# Reshaping a nanobody against a dolichyl phosphate glucosyltransferase

The target is a *Flavobacterium* protein listed as a dolichyl phosphate glucosyltransferase, possibly one domain of it. The site spans a strand and the helices on either side.

Target sequence: MKVLIVDNERHILTSLGRCLSDLGYEIECCDNTRDAVNSFNAFQPDLLIADISLSVVYPMVPMINKPKANRAGLEVIQYIRNVKKVSTPVMVVSCHSDERVFNKTFELGVNDYAKMPISISDIEARAKRLTSGIDNAIFSLN

Starting nanobody: QVQLVETGGGLVQPGGSLRLSCTASGFIFEFRSMTWYRQAPGKQRELVAVIGSSGDRTNYTDSVRGRFTISRDNTKNMVYLQMNSLKPEDTAVYYCNVGRSESWGQGTQVTVSS

Numbering runs sequentially along each chain, without an antibody scheme. Every structure and effect here comes from computational prediction of the interface, not from measurement. Substitutions are always in the nanobody, and each trial is compared with the parent, the best design so far.

## Trial 1

Arg100 in CDR3 rests against target Ala42. Is the Arg100His variant predicted to be a poorer binder than the parent?

Yes, a poorer binder, and the parent stays. The model cannot place it reliably, which one lost contact hardly explains.

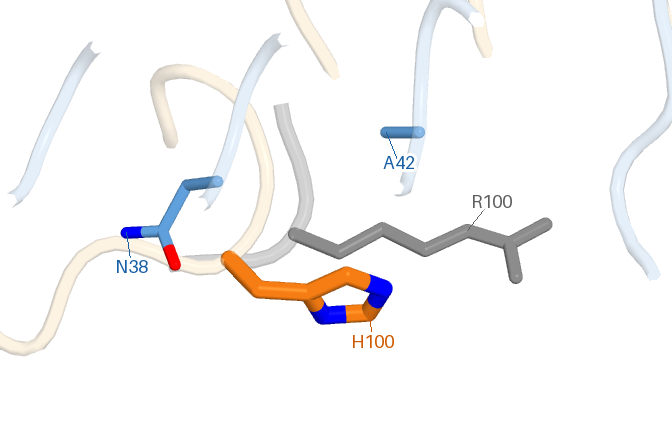
Arg100His near target Asn38 and Ala42, with the old side chain gray, the new one orange and target residues blue. Each close-up shows one of several predicted models, with close polar atoms joined by dashes; the text counts only contacts that most of the models share.

## Trial 2

Phe31 lies between the target's first helix and strand, Ser33 hydrogen-bonds to target Glu28, Arg57 pairs with target Glu26, and Ser101 grazes target Asn38. What is the computed verdict on Phe31Arg/Ser33Asp/Arg57Tyr/Ser101Asp?

Detrimental, with no dependable binding position. Losing the ring and placing an acid beside target Glu28 are both plausible, unseparated causes.

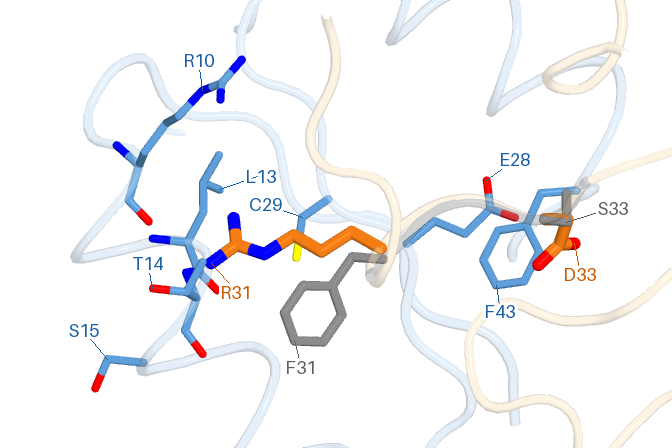
Phe31Arg and Ser33Asp, overlaid on the parent's pose near target Thr14, Glu28 and Cys29.

## Trial 3

Ile28 in CDR1 leans on target Arg10. Does predicted binding get worse or better with Ile28Met?

Much better, and this becomes the parent. Met28 keeps target Arg10 and adds Leu13, Cys29 and Asp31, although the nanobody's Phe31 loses target Ile27. The longer, flexible chain probably fills space that branched isoleucine cannot reach.

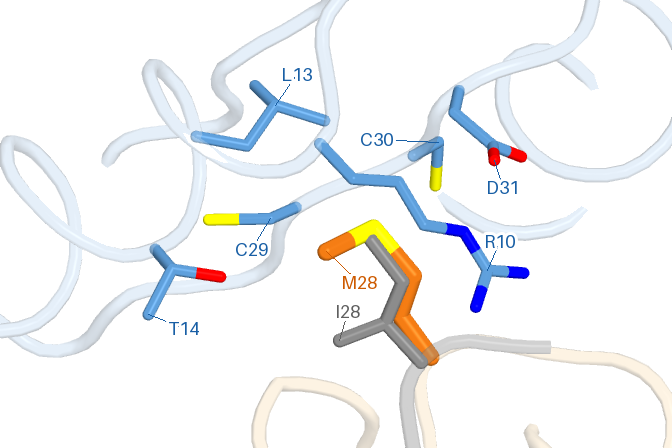
Ile28Met among target Arg10, Leu13, Cys29 and Asp31.

## Trial 4

Glu102 in CDR3 brushes target Arg34. Does Glu102Asn reduce the modelled hold on the target?

Yes, the hold is reduced. Asn102 finds no lasting partner, and Met28 loses target Asp31. The acid may have supplied a loose attraction to the arginine.

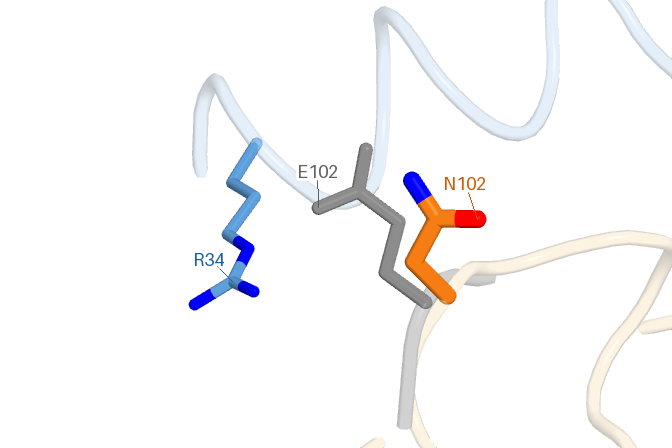
Glu102Asn beside target Arg34.

## Trial 5

Phe27 skims target Arg10 and Asp35, Met28 reaches target Leu13, Glu30 pairs with target Arg18, and Ser33 bonds to target Glu28. Is Phe27Trp/Met28Leu/Glu30Leu/Ser33Asp expected to bind more poorly than the parent?

Yes, far more poorly, and its placement is uncertain. The salt-bridging acid and the serine hydroxyl vanish together, so no single substitution can be blamed.

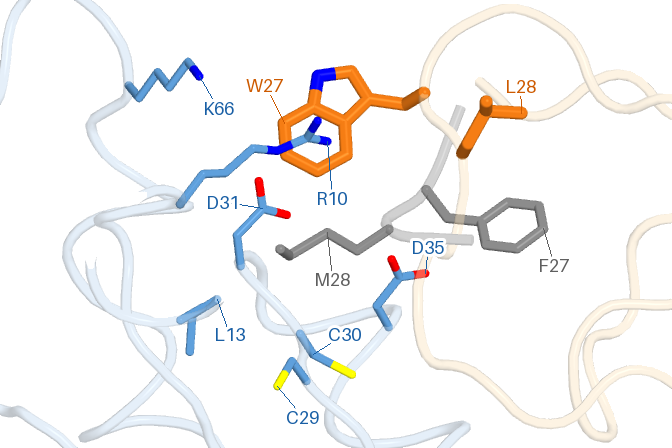
Met28Leu and Phe27Trp, overlaid on the parent's pose near target Arg10, Leu13 and Asp35.

## Trial 6

Ser33 hydrogen-bonds to target Glu28 through both backbone and side chain. What is the predicted verdict on Ser33Tyr?

Strongly detrimental, with no trustworthy arrangement of the complex. Tyrosine also has a hydroxyl, but probably holds it too far out to replace serine's.

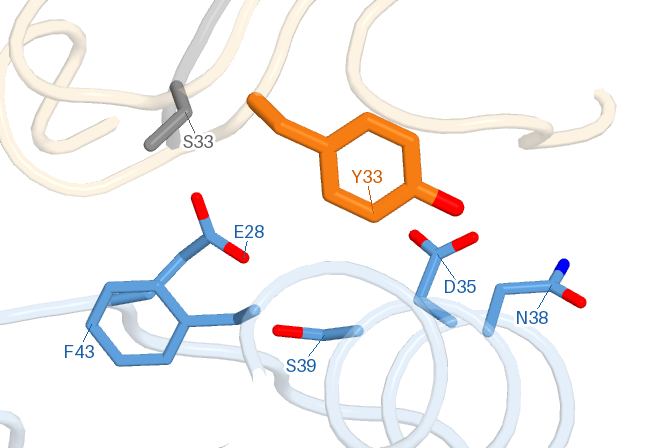
Ser33Tyr near target Glu28, Ser39 and Phe43.

## Trial 7

Glu30 pairs with target Arg18, Phe31 covers target Thr14 and Gly17, Ser33 bonds to target Glu28, and Ser103 has no regular partner. Does computed binding get worse or better with Glu30Val/Phe31Thr/Ser33Pro/Ser103Tyr?

Much worse, and the model settles on no clear complex. CDR1 gives up a charge, a ring and, with proline, a backbone hydrogen-bond donor; any could matter.

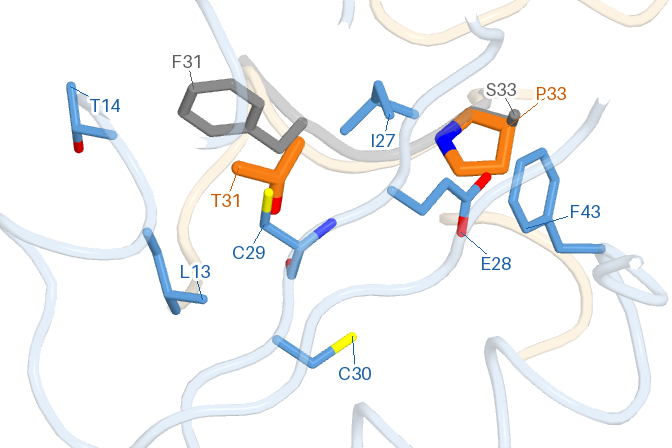
Phe31Thr and Ser33Pro, overlaid on the parent's pose near target Thr14, Glu28 and Cys29.

## Trial 8

Arg32 forms a salt bridge with target Glu28, while Ser54, Arg100 and Ser101 sit by target Ser21, Ala42 and Asn38 respectively. Does Arg32Glu/Ser54Gly/Arg100Ser/Ser101Thr weaken the predicted hold?

Yes, greatly, leaving the docking unresolved. Reversing a charge beside target Glu28 and Asp35 is the likeliest cause, though it is not tested alone.

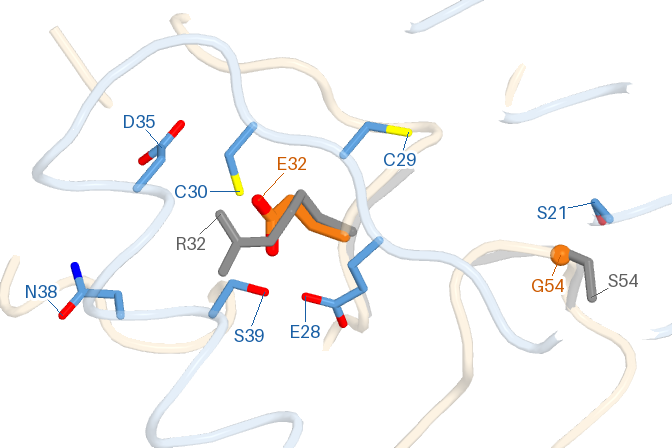
Arg32Glu and Ser54Gly, overlaid on the parent's pose near target Ser21, Glu28 and Asp35.

## Trial 9

Phe27 and Met28 adjoin target Arg10, Arg57 pairs with target Glu26, and Glu102 grazes target Arg34. Is Phe27Tyr/Met28Phe/Arg57Phe/Glu102Thr modelled as a poorer binder?

Yes, much poorer, with no reliable placement. Phe57 cannot form a salt bridge, and a rigid ring may fit badly where Met28 bends, but these effects are confounded.

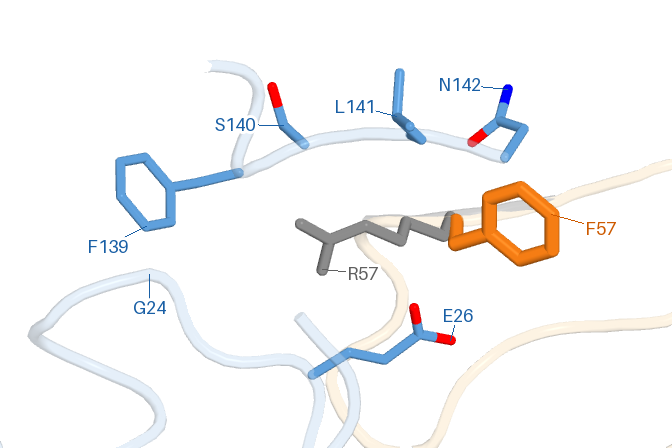
Arg57Phe, overlaid on the parent's pose near target Gly24 and Glu26.

## Trial 10

Phe31 spans target Thr14, Gly17, Arg18, Glu28 and Cys29. In CDR2, Gly52 has no steady partner, Ser53 bonds to the backbone of target Ile27, and Ser54 brushes target Ser21. What is the computed verdict on Phe31Trp/Gly52Asn/Ser53Ala/Ser54Lys?

Beneficial, and this becomes the parent. Trp31 trades target Glu28 for Ile27, and Lys54 hydrogen-bonds to the backbone of target Ser21. Asn52 and Ala53 only graze the strand, while Met28 exchanges target Leu13 for Cys30. The new bond may offset the one lost with Ser53, but credit belongs to the set.

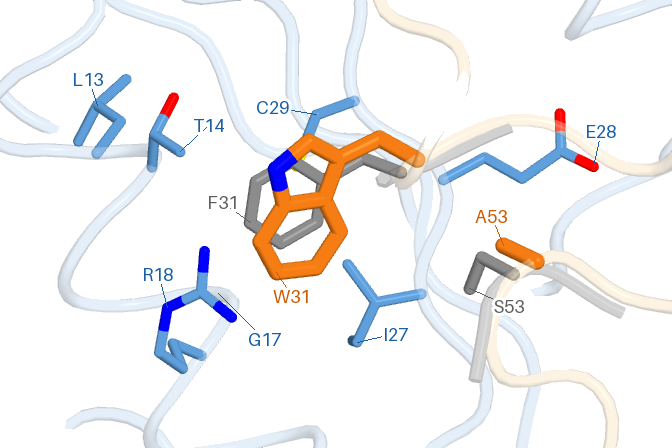
Phe31Trp and Ser53Ala near target Thr14, Gly17, Arg18 and Ile27.

## Trial 11

Trp31 lies across target Thr14, Gly17, Arg18 and Ile27, and bonds backbone to backbone with target Cys29. Does predicted binding get worse or better with Trp31Ile?

Much worse, and the model cannot position the variant with confidence. Hydrophobicity alone seems insufficient: the surface around target Gly17 probably suits a broad, flat ring.

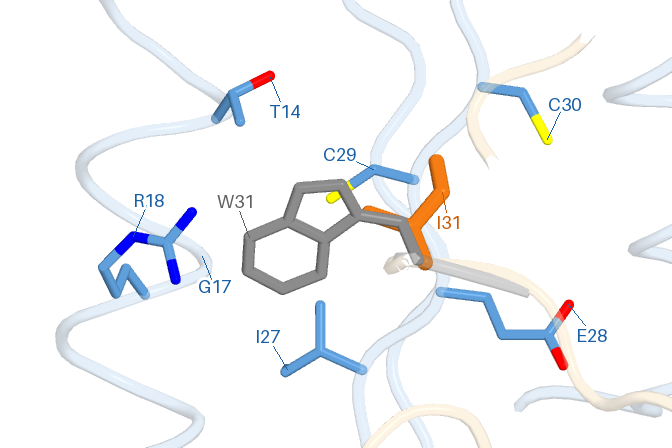
Trp31Ile, overlaid on the parent's pose near target Thr14, Gly17 and Cys29.

## Trial 12

Arg32 lies along target Cys30 and Ser39, pairs with target Glu28 and bonds to target Asn38. Does Arg32Pro loosen the modelled hold?

Yes, severely, and no convincing complex emerges. Proline removes both charge and reach, and may distort the neighboring backbone.

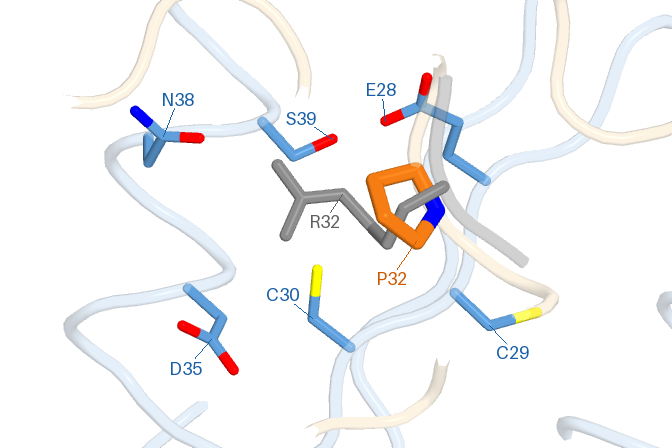
Arg32Pro, overlaid on the parent's pose near target Glu28, Asp35 and Asn38.

## Trial 13

Gly26 skims target Asp35, Ser33 bonds to target Glu28, Arg100 meets target Ala42, and Ser101 brushes target Asn38. Is Gly26Asn/Ser33Tyr/Arg100Trp/Ser101Arg predicted to be a poorer binder?

Yes, far poorer, despite new contacts. Tyr33 reaches target Phe43, Trp100 lies against target Asn38 and Asn41, and Glu102 pairs with target Arg34. The lost side-chain bond from Ser33 to target Glu28 is a suspect, given trial 6.

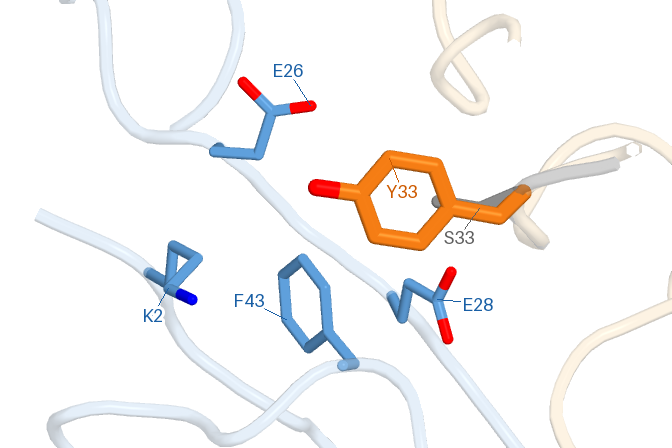
Ser33Tyr near target Glu26, Glu28 and Phe43.

## Trial 14

Glu30 pairs with target Arg18, Trp31 spans helix and strand, and Ala53 and Ser101 graze target Ile27 and Asn38 respectively. What is the predicted verdict on Glu30Gly/Trp31Phe/Ala53Pro/Ser101Gly?

Strongly detrimental. Gly30 has no partner, and Phe31 misses target Gly17 and Arg18, although Arg32 gains a salt bridge to target Asp35. Losing the acid may loosen CDR1 from the helix, but the substitutions are not separated.

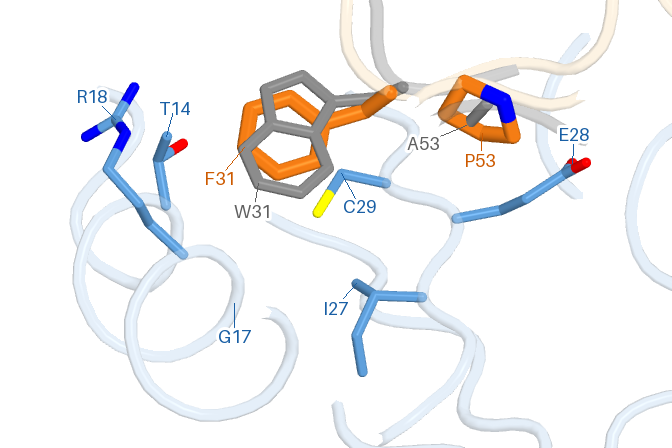
Trp31Phe and Ala53Pro near target Thr14, Ile27 and Cys29.

## Trial 15

Ser33 still bonds to target Glu28, now in a parent carrying Trp31 and the altered CDR2. Does computed binding get worse or better with Ser33Tyr alone?

Much worse. Tyr33 keeps the backbone bond, presses against target Glu28, Ala42 and Phe43, and bonds to the backbone of Ala42. These additions apparently cannot replace serine's close side-chain bond to target Glu28.

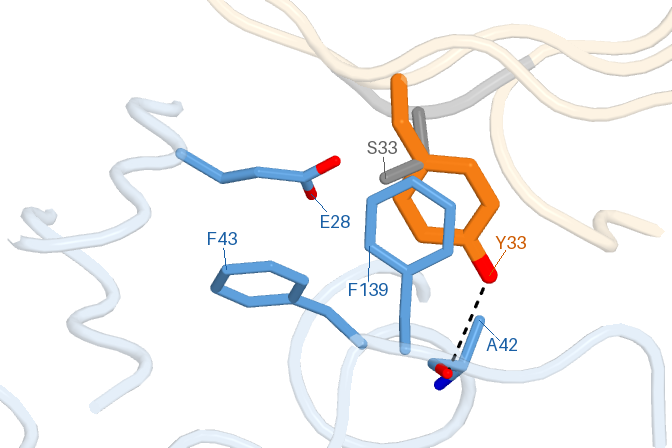
Ser33Tyr among target Glu28, Ala42 and Phe43.

## Trial 16

Trp31 covers target Thr14, Gly17, Arg18, Ile27 and Cys29, and Arg100 rests on target Ala42. Does Trp31Phe/Arg100Gly reduce the predicted hold?

No, the hold becomes firmer, and both substitutions are kept. Phe31 retains the helix contacts and trades target Ile27 for Glu28, while Gly100 only skims the surface. Met28 regains target Leu13 in place of Cys30, and Arg32 swaps its bond to target Asn38 for a salt bridge with Asp35. CDR1 may seat better, though neither substitution can take sole credit.

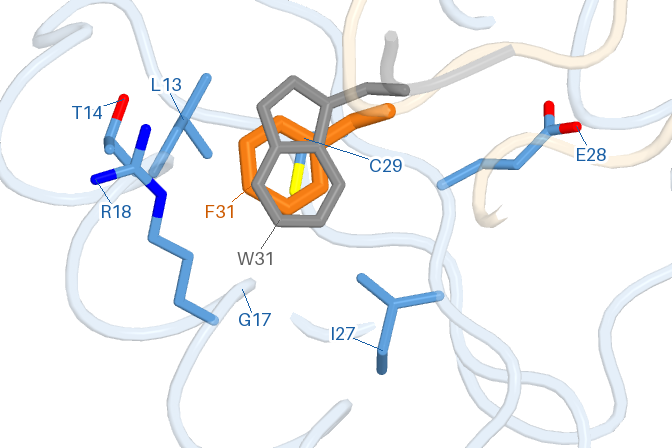
Trp31Phe near target Thr14, Gly17, Arg18 and Glu28.

## What the target wants

The best design comes from trial 16 and carries Ile28Met/Gly52Asn/Ser53Ala/Ser54Lys/Arg100Gly. Its interface is confidently modelled, and it is predicted to bind far better than the start.

Final nanobody: QVQLVETGGGLVQPGGSLRLSCTASGFMFEFRSMTWYRQAPGKQRELVAVINAKGDRTNYTDSVRGRFTISRDNTKNMVYLQMNSLKPEDTAVYYCNVGGSESWGQGTQVTVSS

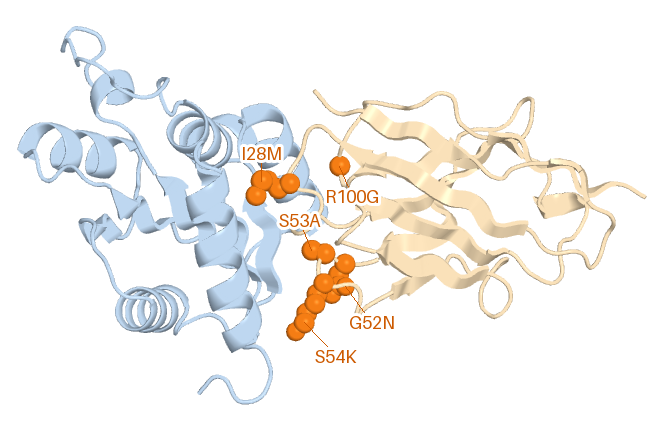
The final complex, with the target pale blue, the nanobody pale orange and side chains that differ from the start as orange spheres.

The predictions favor an interface carried by CDR1. Nanobody position 28 suits flexible methionine, reaching target Arg10 and Leu13. Position 31 wants an aromatic ring, phenylalanine or tryptophan, over target Thr14 and Gly17, with its backbone bonded to target Cys29. Position 32 suits arginine facing target Glu28 and Asp35, and position 33 a small serine bonded to that same Glu28.

Salt bridges from Glu30 to target Arg18 and from Arg57 to target Glu26 flank this core and seem worth keeping, though neither is tested alone. CDR3 touches lightly: position 100 can be glycine, while Glu102 is preferred over asparagine.

The predictions argue against isoleucine at 31, proline at 32, tyrosine at 33 and histidine at 100. Less certainly, they discourage acids facing target Glu28, and extra contacts gained at the expense of a well-placed hydrogen bond.